The binder covers a patch of loops and short strand segments on a bacterial Rieske domain-containing protein, where polar, charged and hydrophobic side chains lie close together. Every structure and binding effect described here is computed, not measured.

Target: MRQASVLPYLVLAGMGMLAMASSCRKPTTGGVPPVSVDISINVNNPAYADLAVTGGWLYLSGGSQGLIVYRSGPSDFVALDRHCTYQTANLCRVHVDSSQVIARDTTCCGSAFLITDGSLVQGPAALNLQRYSTSFNGTVLRIFN

Starting antibody Fv: VH: EVQLVESGGGLVQPGKSLKLSCEASGFDFDEVLMHWVRQAPGRGLESVAYINSDGDITKYADAVKGRFTVSRDNAKNLLFLQMNILKSEDTAMYYCARDYSADDYWGQGTMVTVSS VL: DIQMTQSPSSLPASLGDRVTINCQASQDIRLAVNWYQQKPGKAPKLLIYYTFFLADGVPSRFSGSGSGRDSSFTISSLESEDIGSYYCQQRYNGLATFGPGTKLEIK

Co-folded model of the target and the binder:
């Protein structure tokens, strides 16, 4: 299981705080608590080396129950909340399994999701994982809502 | 190496009880979901029960609901199936299986025969 | 319960053939389909998980496809060790269920 250095939720490299203040987000319907996310990371930092190649992924702090960040292409990233979408008041967390592409909630309900886009593949959950916006300038990845 | 070893099968009369065990080794048992699956002689596979990693969420096939109970002892790496009020249609090879995406694994099974 | 059907029930084939087995669910199960191989007297072995992904150690001649209610399993070039029974399994919501199986034999 890959675990990057914890990037504090309030550590905003570059312009993250200003962008968050200018971008109001609608509350998430269906149960995952709305949490402000505005995180910037330099993908060349050795702490984030798993994001250096397409198909790489890592965990970050942030969101409701932590984040999965997945590099889907040379300039494309997916950022997902680890909060399982089944009975969200239980605060159950998904984990990327040995497949490196499936996140499972093995402690609560057994639901499964693709980390490539957050899509639900196995219930009892009925909703995809909460996804956050990303932007990438070739060096700095920003994850926000 | 991963191993799952079922035990506790045998010949038993209808209406009686039997408790199956499955001993796990070679992986972190307390992090994975577990299943019991059965196969009647000459028949296909049938899921029996499922239990989450903490042991507090279980599901059962309709045919065994109310008669079978799945449980686990994570400290001892054991999975159990308590089978009550056994019927002739419960005759089958019983497998325990871990649910771990790319690395699913099944034991060799233990045979349960319910016959008068 | 989600019911699974599977065709064909018996499949005689020659070495080197491309072999396809089909499975249909009673409702939309998205990608929640596994495929298992079972040799006589042995426990089932996982081949394909979540419709597309090869399990560890499974040769690349095996593949899966599908979505919604329909899924299929293909062996691109049949080898003698591929003889056995094949089962699809849905795991979409609740307790998993299996298809009735396909017996693959050399003709």
């Amino acid at each position: 299981m890959r675990q990057a250095s914890v990037l504090p939720y309030l550590v905003l490299a570059g312009m993250g705080m200003l962008a968050m203040a200018s971008s109001c987000r609608k509350p998430t319907t269906g149960g995952v608590p709305p949490v402000s996310v505005d995180i910037s990371i330099n993908v060349n930092n050795p702490a984030y080396a798993d994001l250096a190649v397409t198909g790489g992924w890592l965990y970050l702090s942030g969101g409701s129950q932590g984040l999965i960040v997945y590099r889907s292409g040379p300039s494309d990233f997916v950022a997902l909340d680890r909060h399982c979408t089944y009975q969200t008041a239980n605060l159950c967390r998904v984990h990327v399994d040995s497949s490196q592409v499936i996140a499972r909630d093995t402690t609560c309900c057994g639901s499964a999701f693709l980390i490539t886009d957050g899509s639900l593949v196995q219930g009892p959950a009925a909703l995809n994982l909460q996804r956050y916006s990303t932007s990438f300038n070739g060096t700095v990845l920003r994850i926000f809502n | 190496e991963v191993q799952l070893v079922e035990s506790g099968g045998g010949l038993v009369q209808p209406g009686k009880s039997l408790k199956l065990s499955c001993e796990a080794s070679g992986f972190d048992f307390d992090e994975v979901l577990m299943h019991w699956v059965r196969q009647a002689p000459g028949r296909g596979l049938e899921s029996v029960a499922y239990i989450n990693s903490d042991g507090d969420i279980t599901k059962y096939a309709d045919a065994v609901k109310g008669r079978f109970t799945v449980s686990r002892d994570n400290a001892k790496n054991l999975l159990f199936l308590q089978m009550n009020i056994l019927k002739s249609e419960d005759t089958a090879m019983y497998y325990c299986a871990r649910d771990y995406s790319a690395d699913d694994y099944w034991g060799q099974g233990t045979m349960v025969t319910v016959s008068s | 319960d989600i019911q699974m059907t599977q065709s064909p029930s018996s499949l005689p084939a020659s070495l080197g053939d491309r072999v396809t087995i089909n499975c249909q669910a009673s409702q939309d199960i998205r990608l929640a389909v596994n495929w298992y191989q079972q040799k006589p007297g042995k426990a089932p072995k996982l081949l394909i998980y979540y419709t597309f992904f090869l399990a560890d150690g499974v040769p690349s001649r095996f593949s899966g496809s599908g979505s919604g209610r329909d899924s299929s399993f293909t062996i691109s070039s049949l080898e003698s060790e591929d003889i056995g029974s094949y089962y699809c399994q849905q795991r979409y919501n609740g307790l998993a269920t299996f298809g009735p199986g396909t017996k693959l034999e050399i003709k």

Binder residues are marked HC (heavy chain) or LC (light chain) and numbered sequentially along each chain. Unmarked residues belong to the target. Each mutant is compared with the working design, the best so far.

## HC N52Y/LC Y50H

HC Asn52 hydrogen-bonds to the backbone of Thr107 and Cys108. LC Tyr50 rests against Ile102, Ala112 and Val121 and hydrogen-bonds to Gln122. Would these mutations raise or lower binding?

Prediction: Lower it sharply, most likely. No reliable binding mode emerges. Tyrosine may crowd the target backbone, while histidine may cover the hydrophobic patch poorly.

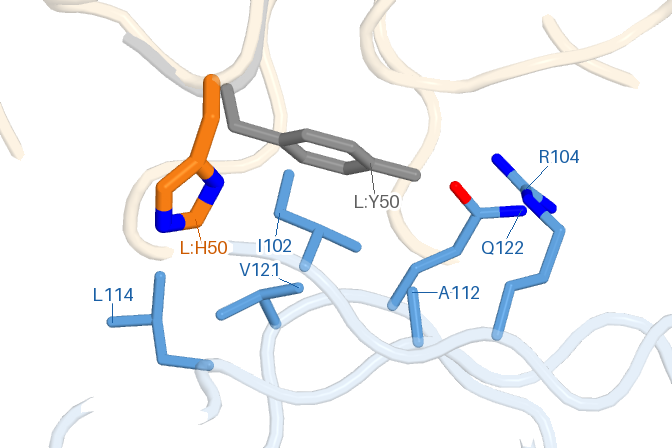
LC Y50H is shown near Ile102, Val121 and Gln122, with the old side chain gray, the new one orange and target residues blue. The close-ups each come from a single predicted structure, whose polar contacts are dashed; the text counts only contacts that most of the models share.

## HC D103W/LC R30G

HC Asp103 grazes Ser98, and LC Arg30 just reaches Leu120 and Asn128. Does this pair affect binding?

Prediction: It seems to: binding weakens greatly. The mutant cannot be placed with confidence, and such faint original contacts do not explain why.

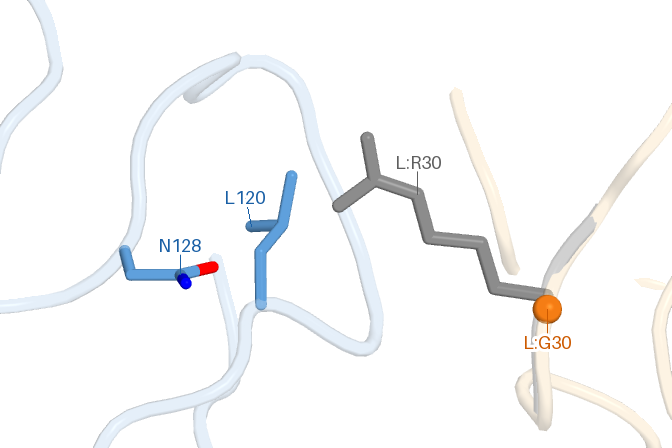
LC R30G is overlaid on the earlier pose beside Leu120 and Asn128.

## LC Y50R/R91A

LC Tyr50 covers Ile102, Ala112 and Val121, while LC Arg91 sits near the similarly charged Arg104. Is replacing both bad news?

Prediction: Yes, binding suffers badly. The complex becomes uncertain. Putting a charge on hydrophobic surface may outweigh any relief from repulsion.

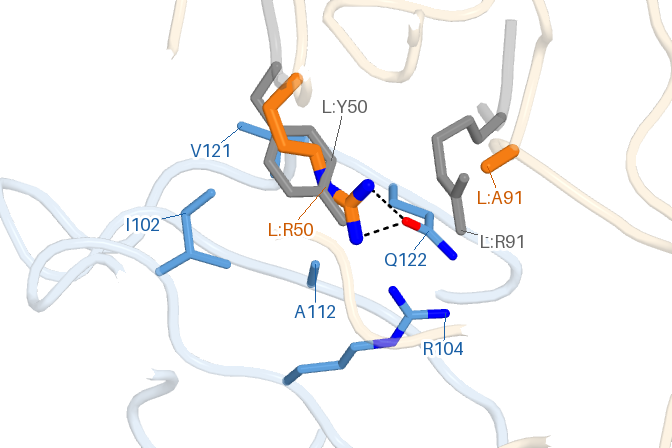
LC Y50R/R91A appears with Ile102, Arg104, Val121 and Gln122.

## LC A32G/R91P

LC Ala32 brushes Val121, and LC Arg91 neighbors Arg104. Do these mutations impair binding?

Prediction: Yes, severely. No dependable pose is found. Glycine loosens a backbone and proline constrains it, so either could reshape its loop.

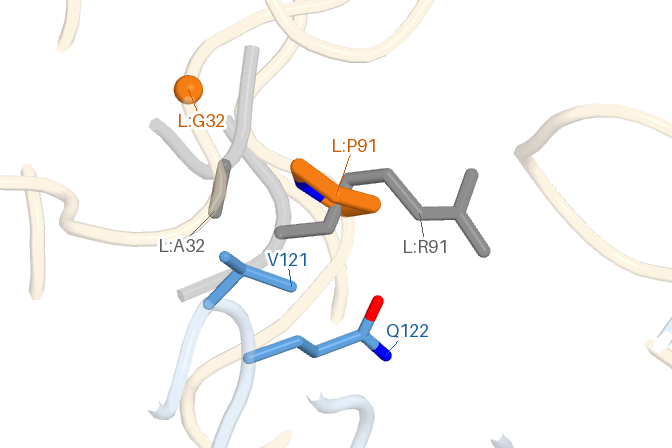
LC A32G/R91P is laid onto the earlier pose near Val121 and Gln122.

## LC L31F/F53W

LC Leu31 lies against Val121, and LC Phe53 against Val101 and Leu114. Is this mutant an improvement or a regression?

Prediction: A large regression. Its placement is unresolved. Both side chains stay hydrophobic but grow, perhaps beyond the available space.

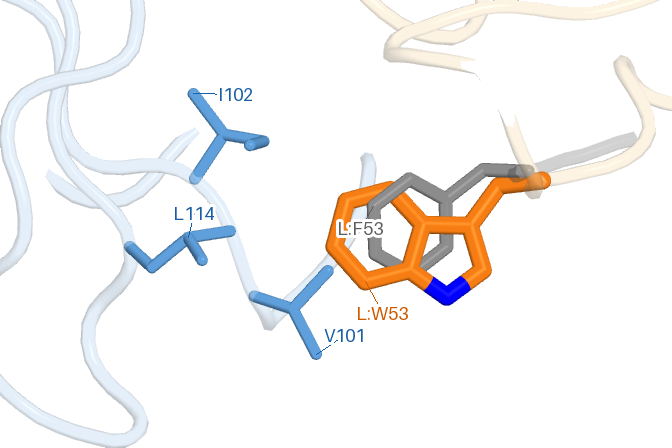
LC F53W is superimposed on the earlier pose by Val101, Ile102 and Leu114.

## HC N52E/LC Y92Q

HC Asn52 bonds to the Thr107 and Cys108 backbone, while LC Tyr92 shares a backbone hydrogen bond with Gly123. Should binding rise or fall?

Prediction: Fall steeply, most likely. No trustworthy contacts emerge. Glutamate may be too long for this site, and glutamine offers less packing surface than a ring.

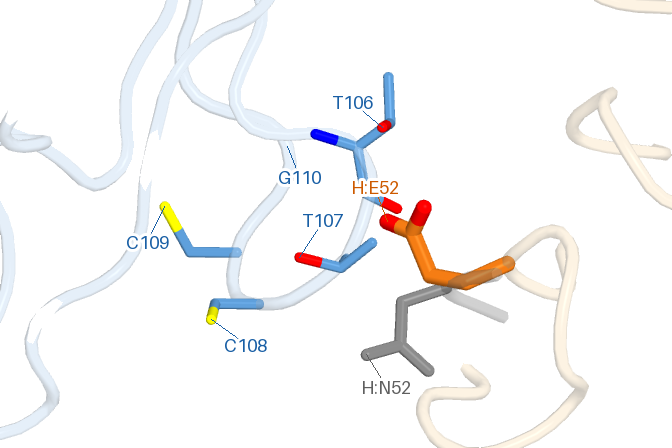
HC N52E is drawn beside Thr106, Thr107 and Cys108.

## HC Y100D/LC R30Y

HC Tyr100 skims Asp97 and Ser98, as LC Arg30 does Leu120 and Asn128. Do these mutations affect binding?

Prediction: They seem to: binding improves, and this becomes the working design. HC Asp100 hydrogen-bonds to the side chain and backbone of Ser98, and LC Tyr30 packs against Leu120. The backbones of HC Ser101 and HC Asp103 gain bonds to Asp97 and Ser98, respectively.

Together, these gains may outweigh the new negative charge near Asp97 and the bonds lost from HC Tyr50 to Cys109 and HC Asn52 to Cys108.

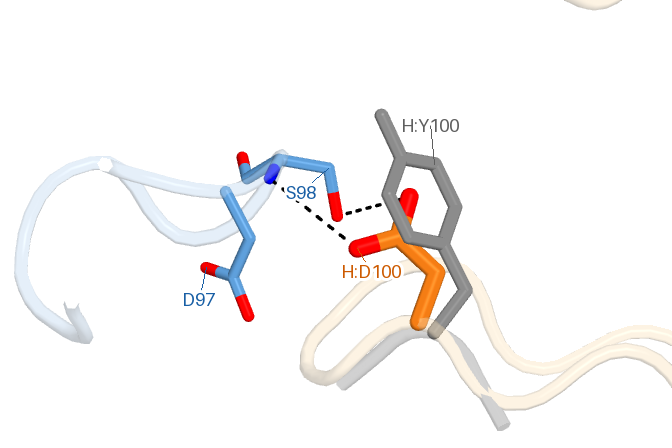
HC Y100D is shown with Asp97 and Ser98.

## HC D100W/LC Y30G

HC Asp100 now bonds to Ser98, and LC Tyr30 leans on Leu120. Is this swap bad news for binding?

Prediction: Yes, binding suffers heavily. The mutant finds no convincing fit. Tryptophan cannot accept hydrogen bonds as aspartate does, and glycine has no side chain to pack, so both could contribute.

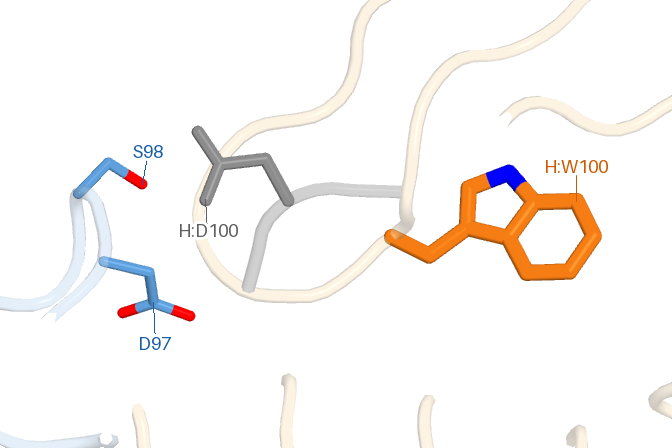
HC D100W is overlaid on the earlier pose near Asp97 and Ser98.

## HC S101Y/LC R91K

HC Ser101 bonds to Asp97 through both side chain and backbone. LC Arg91, near Arg104, makes a backbone hydrogen bond to Gln122. Does this pair impair binding?

Prediction: Yes, greatly. The binding geometry is left in doubt. Tyrosine may not fit where serine does, and lysine keeps arginine's charge but not its shape.

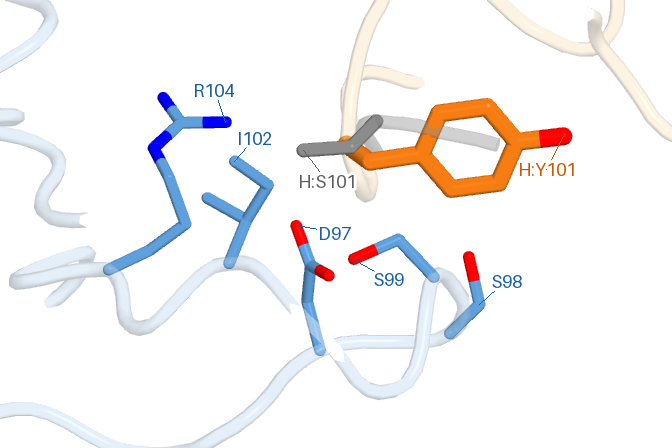
HC S101Y is laid onto the earlier pose among Asp97, Ser99, Ile102 and Arg104.

## LC R91D/Y92K

LC Arg91 bonds to Gln122 close to Arg104, while LC Tyr92 lies against Gln122 and Gly123. Is this mutant an improvement or a regression?

Prediction: A large regression. LC Asp91 keeps the backbone bond and packs against Gln122, but LC Lys92 hardly reaches Gln122 or Gly123. HC Ser101 and HC Asp103 lose backbone bonds, while HC Asp100 gains one. Removing the repulsion apparently does not compensate for the lost ring packing and bonds.

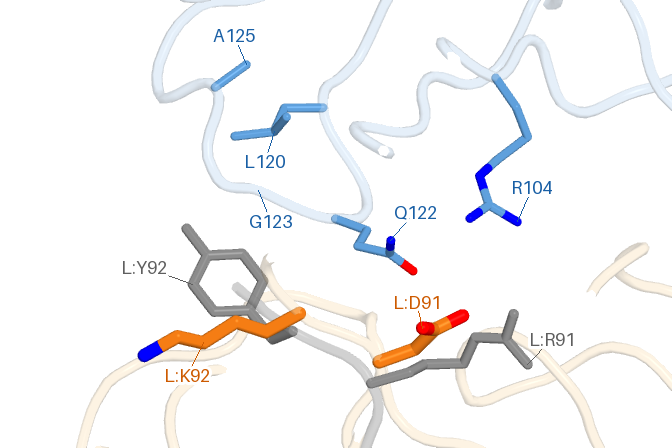
LC R91D/Y92K appears with Arg104, Gln122 and Gly123.

## HC S53N/S101I

HC Ser53 packs against Thr106 and bonds to its backbone, and HC Ser101 bonds to Asp97. Would these mutations raise or lower binding?

Prediction: Lower it considerably, most likely. No clear pose results. Both sites may need small residues, and isoleucine has no hydroxyl to offer Asp97.

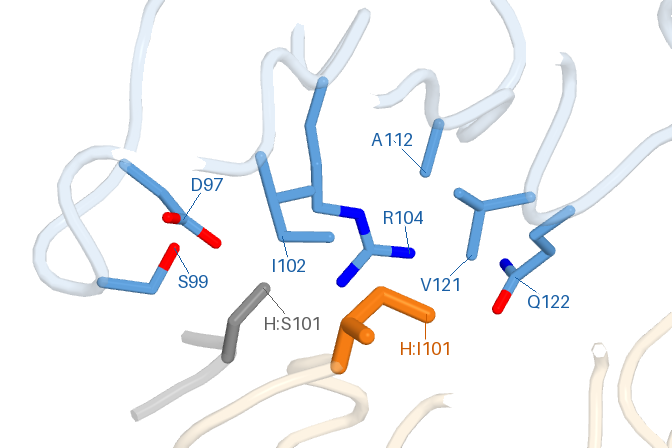
HC S101I is drawn with Asp97, Ser99, Ile102 and Arg104.

## HC L33I/LC L31I

HC Leu33 contacts Thr106, and LC Leu31 contacts Val121. Does exchanging both for isoleucine affect binding?

Prediction: It seems to: binding improves, and both mutations are carried forward. Each isoleucine keeps the same partner, and HC Ser53 gains a hydrogen bond to Thr106. HC Asp103 loses its bond to Ser98, and LC Phe53 leaves Val101. Branching nearer the backbone may improve the fit, though the contacts do not clearly explain the gain.

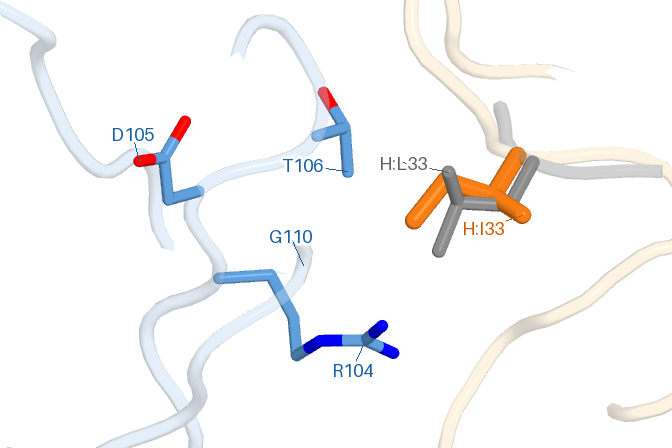
HC L33I is shown near Arg104, Asp105 and Thr106.

## HC I33F/LC I31S

HC Ile33 rests on Thr106, and LC Ile31 on Val121. Is changing them bad news?

Prediction: Yes, binding suffers greatly. The mutant has no reliable placement. Phenylalanine may crowd Thr106, while serine is probably too small and polar to cover Val121.

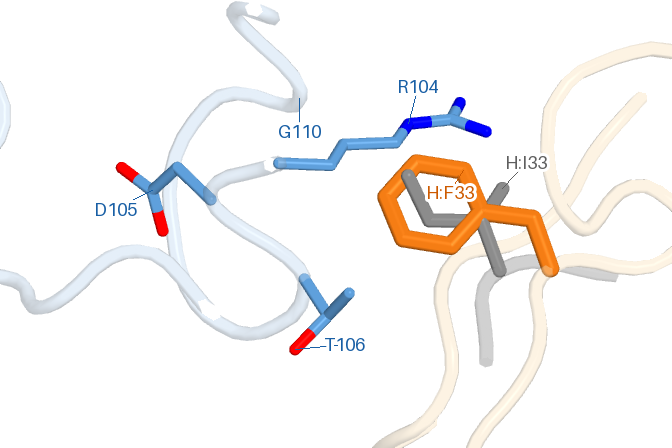
HC I33F appears beside Arg104, Thr106 and Gly110.

## HC N52A/LC Y30L

In the working design, HC Asn52 bonds to the Thr107 backbone, and LC Tyr30 now only grazes Leu120. Do these mutations impair binding?

Prediction: No, they improve it, and both are kept. HC Ala52 packs against Thr107, LC Leu30 reaches both Leu120 and Val121, and HC Asp100 and HC Asp103 gain backbone bonds to Ser98. Better packing may help offset the lost asparagine bond, along with HC Ser101's lost Ile102 contact and backbone bond to Asp97.

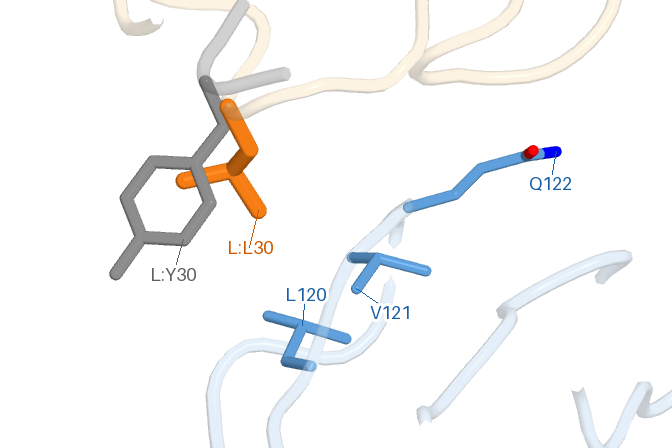
LC Y30L is shown with Leu120, Val121 and Gln122.

## What this target wants

The best design carries HC L33I/N52A/Y100D and LC R30L/L31I. It is predicted to bind far better than the start, with a confidently modelled interface.

Final design: VH: EVQLVESGGGLVQPGKSLKLSCEASGFDFDEVIMHWVRQAPGRGLESVAYIASDGDITKYADAVKGRFTVSRDNAKNLLFLQMNILKSEDTAMYYCARDDSADDYWGQGTMVTVSS VL: DIQMTQSPSSLPASLGDRVTINCQASQDILIAVNWYQQKPGKAPKLLIYYTFFLADGVPSRFSGSGSGRDSSFTISSLESEDIGSYYCQQRYNGLATFGPGTKLEIK

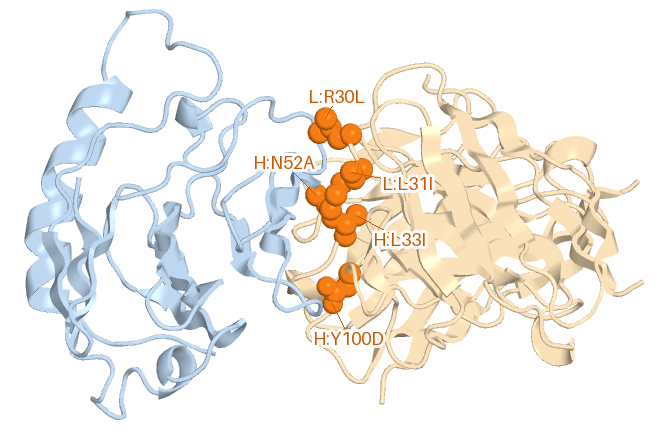
The whole complex shows the target in pale blue, the binder in pale orange and side chains changed from the start as orange spheres.

Because mutations come in pairs, preferences at single positions are inferences. On the polar side, the predictions favor short hydrogen-bonding residues: HC Asp100 and HC Asp103 at Ser98, HC Ser101 at Asp97, HC Ser53 at Thr106, and HC Asp99 in a salt bridge with Arg104.

For packing, they favor aliphatic side chains: HC Ile33 on Thr106, HC Ala52 on Thr107, and LC Leu30 and LC Ile31 over the Leu120 and Val121 patch. They also favor keeping LC Tyr50 across Ile102, Ala112, Val121 and Gln122, LC Phe53 on Leu114, and LC Tyr92 against Gln122 and Gly123.

The predictions argue against bulkier residues at HC 33, 52, 53 and 101, glycine at LC 30 or 32, and replacing those tyrosines. LC Arg91 also looks best retained: despite starting near a positive charge, every mutant that replaces it is predicted to bind far worse.